Researcher: The target is small ribosomal subunit protein bS6 from Chlamydiota: MKKDTNQLYEGMYILNATLSEEARNKALDRISAGIMERGGEVHKVHDQGRKKLSYEIRGSREGYYYLLYFSATKSKLAELWKEYHLNEDLLRFMTLQAETVKETIEFKKLPE

The starting minibinder is: GREEAEKLMEALKNMTVKEAMEYLKSKNPKAFKDEEFSGDVYYFVRLVKLGAFEDDKEEILEYLEYILKNQ

Folding the sequences together gives this model.
Amino acid sequence: MKKDTNQLYEGMYILNATLSEEARNKALDRISAGIMERGGEVHKVHDQGRKKLSYEIRGSREGYYYLLYFSATKSKLAELWKEYHLNEDLLRFMTLQAETVKETIEFKKLPE
Amino acid sequence: GREEAEKLMEALKNMTVKEAMEYLKSKNPKAFKDEEFSGDVYYFVRLVKLGAFEDDKEEILEYLEYILKNQ
């Protein structure tokens, strides 16, 4: 019963702007591997690019924003959070339970 | 107007994502019948909460103005 409680999550991650492209890819691979090593699955990764931050976060005013859709149990998610707090490449993160995987990130044009 | 949208954006920073979505939906329930619109707002609220919204600020304010305009 409890092993059937994998939940879908939407994870928002901001990586340090000082990372080279190679270092960013390695950091993202580490995040994905951490999920999979704990029995989870990464369904989709959206690279949202370099973003300006509204204020300085840990000495940075820019960051690289990624949106992940992944499955994990609540207990394994808590383990991931502990790892994230120690991750020097990760400026900020937020995880929220999700109902569906968004396959595209595009915004509608509002009527005038 | 725009000034009100800017104040709303600041206020959203002090809400949880859930609280923000409930509040915004209450301001314009009709707009939130559109799932694409709702999804866009959800994405933008999360950017605001993360502090990663500066490059999207104009579009976010347009969405907030739209929400405020039709209540």

Modeller: All structures and effects on binding here are computed predictions, untested by experiment.

Researcher: The first design makes E62K in the binder's helix 5, where the glutamate grazes target L110. What happens?

Modeller: It is expected to hurt. The complex has no reliable pose, and that faint original contact doesn't explain why.

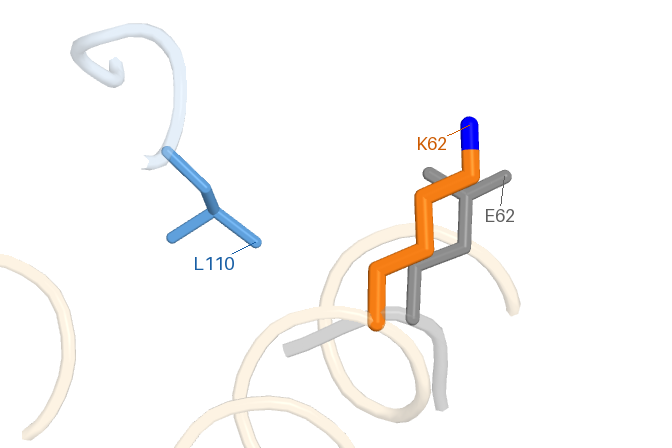
E62K beside target L110, with the old side chain gray, the new one orange and the target blue. The close-ups each come from a single predicted structure, whose polar contacts are dashed; the discussion ignores those that don't recur across predictions.

Researcher: What about L47F in helix 4? The leucine rests against target Y65.

Modeller: That should hurt too. The binder's placement becomes uncertain; perhaps the ring is too bulky here.

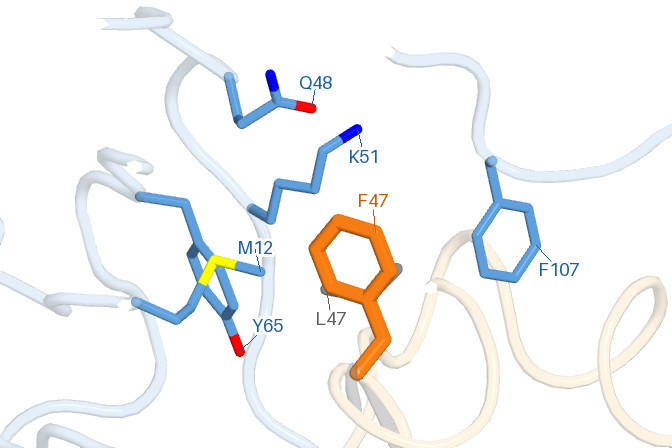
L47F with target M12, Q48, K51, Y65 and F107.

Researcher: Binder L50, also in helix 4, nestles among target M12, I14, Y65 and M94, and its backbone hydrogen-bonds to R92. How does L50M fare?

Modeller: The mutation is expected to hurt. No dependable pose emerges to show why.

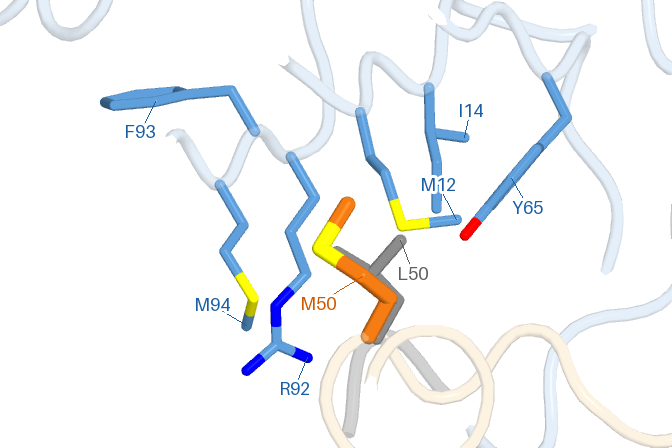
L50M among target M12, I14, Y65, R92 and M94.

Researcher: And Y43L? This helix 4 tyrosine hydrogen-bonds to target Q48 and lies against Y65, I105 and F107.

Modeller: It is predicted to hurt badly. The pose is unresolved, but leucine cannot make that hydrogen bond, which may matter in this parent sequence.

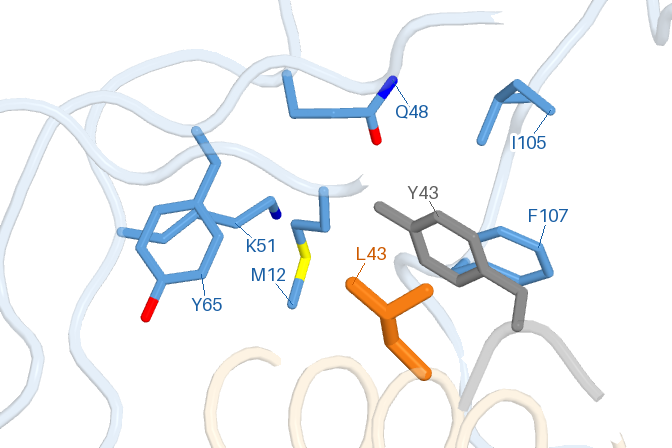
Y43L with target Q48, Y65, I105 and F107.

Researcher: Suppose L50M, on its hydrophobic patch, comes with A52L, at a loop alanine that brushes target I14, K51, K52 and L53?

Modeller: Together they are expected to hurt. With no trustworthy pose, all that follows is that A52L doesn't rescue L50M.

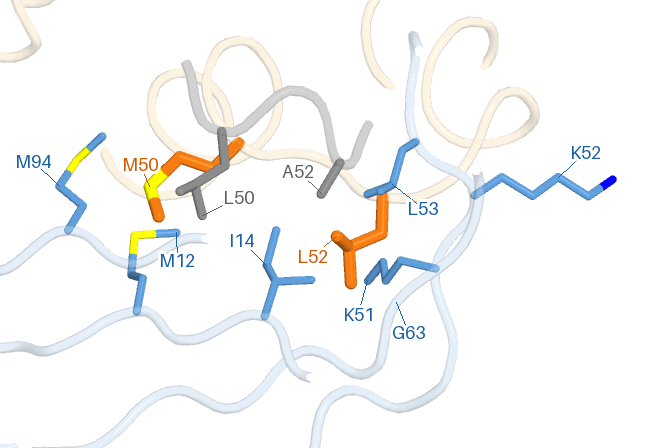
L50M and A52L laid onto the parent sequence's pose, near target M12, I14, K51, K52, L53 and M94.

Researcher: What of Y42S with G51P? Y42 in helix 4 touches target E10 and L96, while loop residue G51 shares a backbone hydrogen bond with target S54.

Modeller: The pair should hurt severely, and the binder cannot be placed with confidence. Serine gives up the ring, while proline restricts the backbone and lacks an amide hydrogen to donate. Either could be responsible.

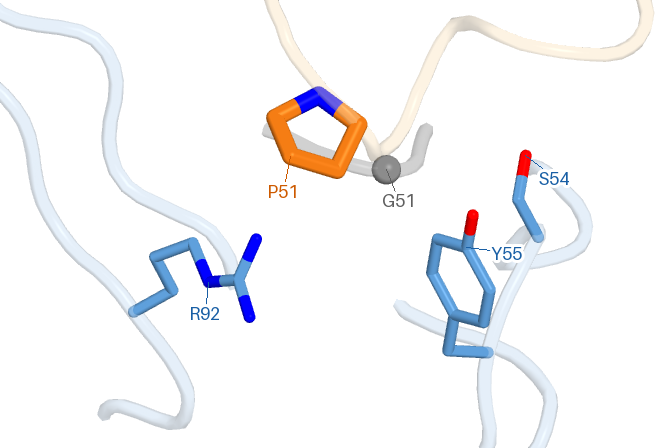
G51P near target S54, Y55 and R92.

Researcher: And L50M with F44A? L50 sits on the patch around target M12, and F44 in helix 4 leans on target F107.

Modeller: This design is expected to help, and it becomes the parent sequence. M50 loses the backbone hydrogen bond but keeps leucine's packing partners and adds target R92 and F93. A44 still touches target F107. Binder F37, Y43 and L47 gain contacts with target P111, E106 and F107 respectively, while binder D34 loses its salt bridge to K108. Since L50M alone is unfavorable, shrinking residue 44 may let the helix settle in a way that suits methionine. There is no design with F44A alone for comparison.

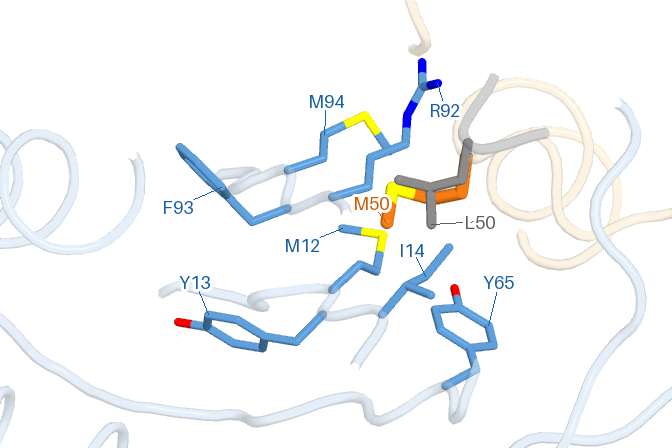
L50M among target M12, Y13, I14, Y65, R92, F93 and M94.

Researcher: Next is S26N in helix 2, where serine makes no lasting target contact.

Modeller: The expected effect is about neutral, so the parent sequence stays. Asparagine finds no steady partner either, which probably explains it.

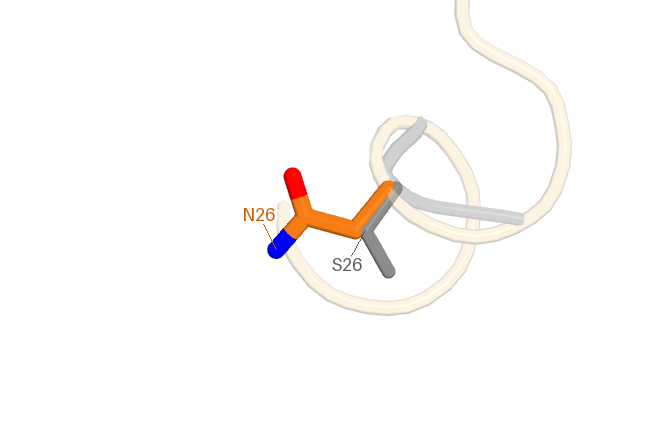
S26N, with no target residue near enough to draw.

Researcher: How about V17R with Y42Q? V17 in helix 2 meets target M94 and L96. Binder Y42 lies against target L96 and E10, and now hydrogen-bonds to the latter.

Modeller: These are expected to hurt. R17 keeps only target L96, Q42 merely skims target K102, and binder R46 loses L96. Both mutations put flexible polar groups over a partly hydrophobic strand surface, which plausibly loosens the packing.

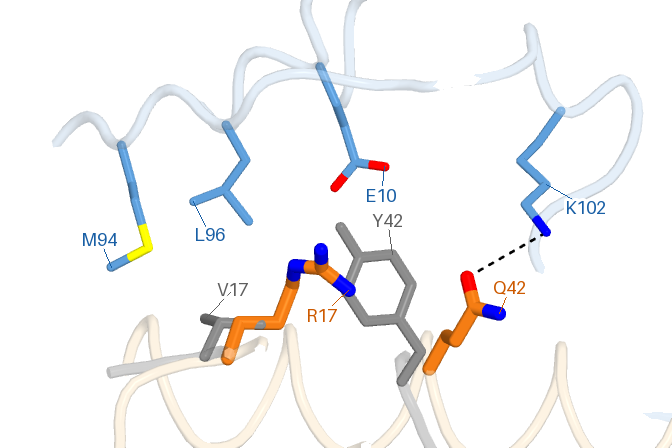
V17R and Y42Q with target E10, M94, L96 and K102.

Researcher: Binder R46 in helix 4 forms a salt bridge with target E10 and touches M12 and L96. What does R46H do?

Modeller: The prediction is that it hurts. Histidine keeps those neighbors, but a hydrogen bond replaces the salt bridge. Binder Y42 also loses target L96, and binder L47 loses K51. A shorter, mostly neutral side chain probably complements the glutamate less well.

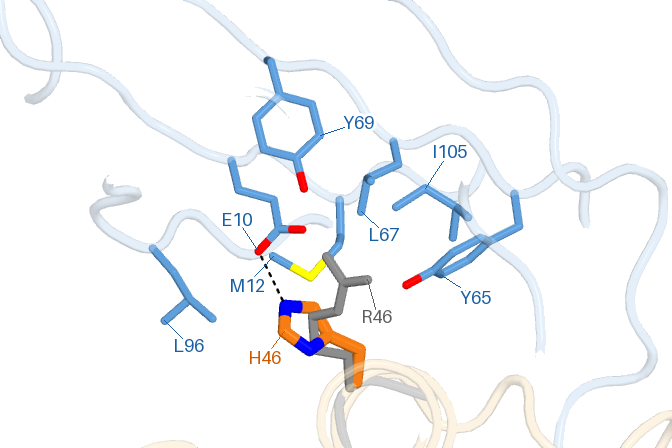
R46H with target E10, M12 and L96.

Researcher: In the binder's loop, E54 touches target K52 and S54, while D56 pairs with target K51 and touches F107. What about E54Q with D56T?

Modeller: They should hurt. Q54 retains only target K52, and T56 only F107. Removing two negative charges beside target lysines, and with them a salt bridge, is the likely cost.

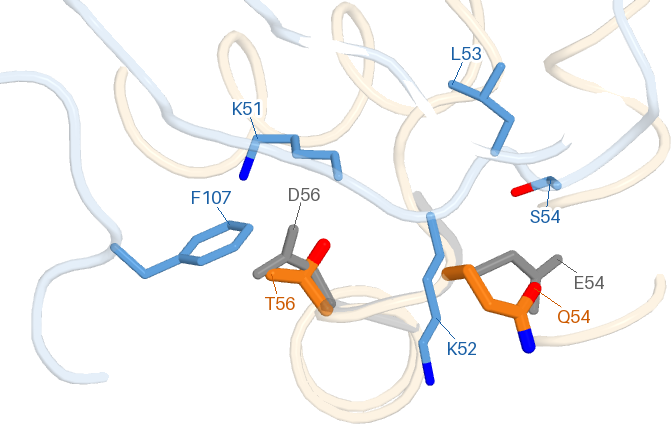
E54Q and D56T beside target K51, K52, S54 and F107.

Researcher: What does Y43L do in the current parent sequence, where the tyrosine contacts target I105, E106 and F107?

Modeller: Here it is expected to help greatly, and it is carried forward. Leucine keeps all three contacts. With A44 and M50 present, the tyrosine already lacks its Q48 hydrogen bond and Y65 contact on the target, so a compact hydrophobic residue may fit better at little cost. That could explain the reversal from the starting sequence.

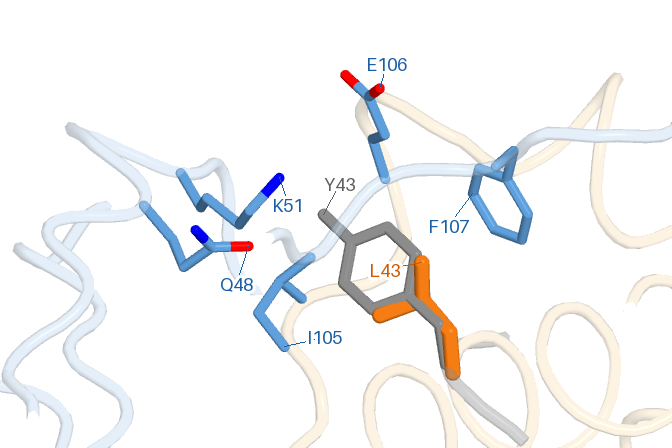
Y43L with target Q48, I105, E106 and F107.

Researcher: And V17L with I60V? V17 sits against target M94 and L96, and I60 in helix 5 only just reaches target F107.

Modeller: That combination is predicted to hurt a great deal. L17 loses target M94, while V60 remains marginal. Binder Y42 and A52 also lose target L96 and K51 respectively. Changed side-chain sizes may shift the helices, but neither mutation can be singled out.

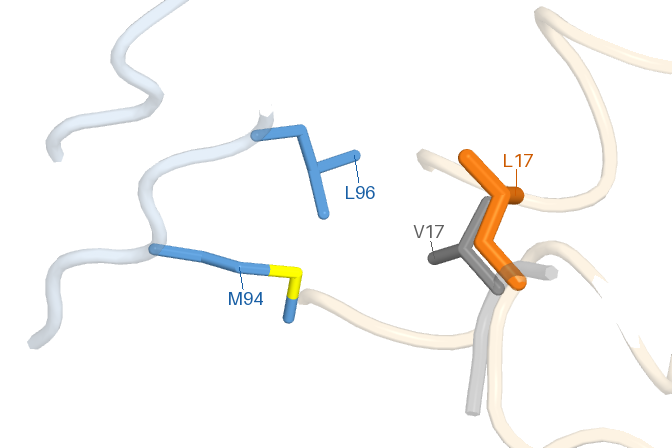
V17L beside target M94 and L96.

Researcher: What about E59K with E62K? These helix 5 glutamates lightly touch target F107 and L110 respectively.

Modeller: The pair is expected to help, and both join the parent sequence. K59 lies against target F107 and L110, while K62 only brushes L110 and P111. Lysine's long hydrocarbon stretch may supply useful packing at 59. E62K alone is unfavorable in the starting sequence, but the background differs, so the credit can't be divided.

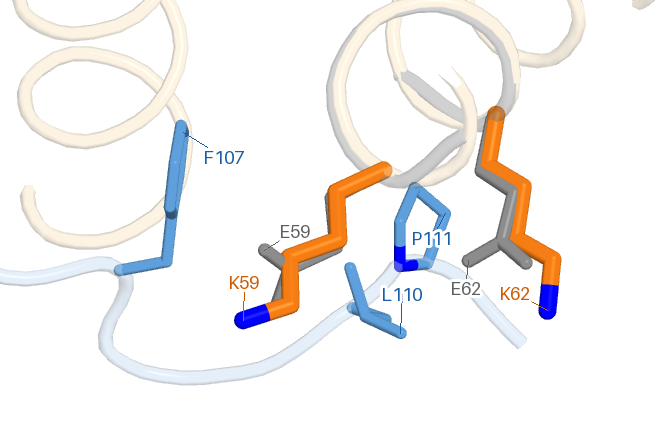
E59K and E62K with target F107, L110 and P111.

Researcher: Consider R46I with L47Y. R46 bridges to target E10 and covers M12, M94 and L96; binder L47 touches target Y65 and F107.

Modeller: This should hurt substantially. I46 keeps only target M12 and M94, and binder Y42 loses L96. Y47 retains its partners and adds target K51 and a hydrogen bond to Q48. The lost salt bridge and the bulkier ring may both contribute, consistent with R46H and L47F.

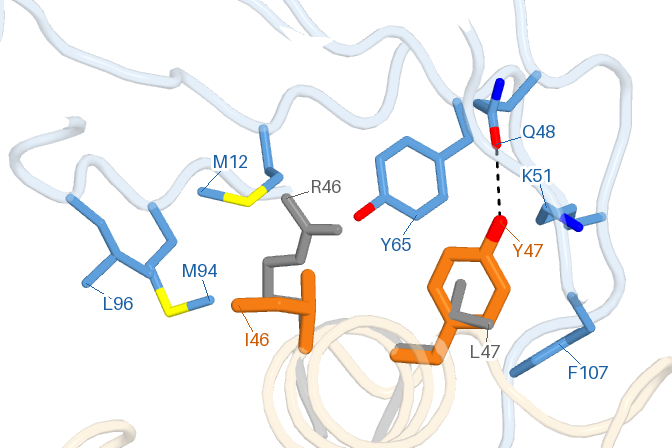
R46I and L47Y with target M12, Q48, K51, Y65, M94 and F107.

Researcher: And Y63W in helix 5? The tyrosine lies along target F107, K109, L110 and P111, hydrogen-bonding to the K109 backbone.

Modeller: It is expected to hurt. Tryptophan loses that bond and target L110, and binder Y66 loses P111. Tyrosine's hydroxyl and smaller ring seem better matched to this loop.

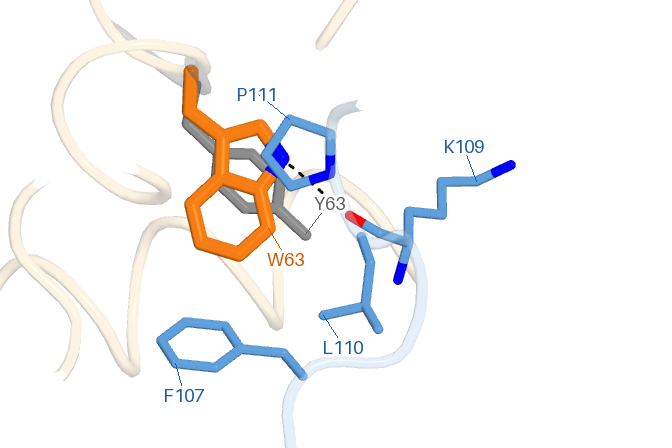
Y63W against target F107, K109, L110 and P111.

Researcher: Which design comes out best overall?

Modeller: The one carrying Y43L, F44A, L50M, E59K and E62K, predicted to be far better than the start, with a confidently modeled interface: GREEAEKLMEALKNMTVKEAMEYLKSKNPKAFKDEEFSGDVYLAVRLVKMGAFEDDKEKILKYLEYILKNQ

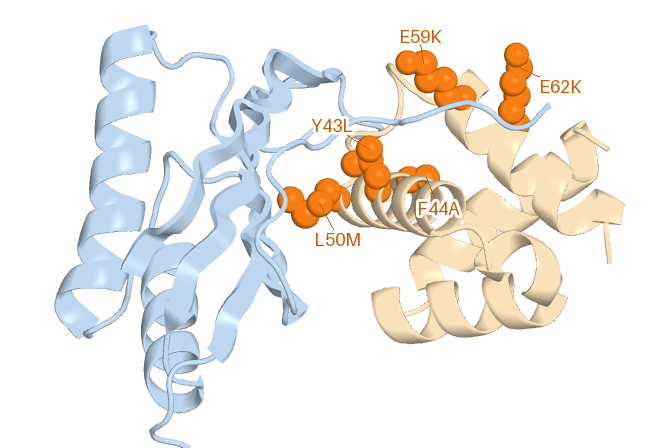
The final complex, with the target pale blue, the binder pale orange and side chains that differ from the start as orange spheres.

Researcher: So what does this target want from a binder?

Modeller: Over the target's strands, the predictions favor arginine at binder position 46 to pair with E10, with binder V17, Y42 and M50 covering the surface around target M12, M94 and L96. In the binder's loop, they favor keeping G51 for its backbone bond to target S54, and acidic residues near target K51 and K52.

Around target F107, they favor modest hydrophobic side chains from the binder, L43, A44 and L47, along with Y63 to hydrogen-bond to the target's backbone and K59, introduced with K62. Context matters: M50 is favored only alongside A44, and L43 only once both are present. The predictions argue against aromatic rings at 47, tryptophan at 63 and losing the charge at 46. Larger residues at 17 and polar replacements at 42 also look unfavorable, though that evidence comes only from paired mutations.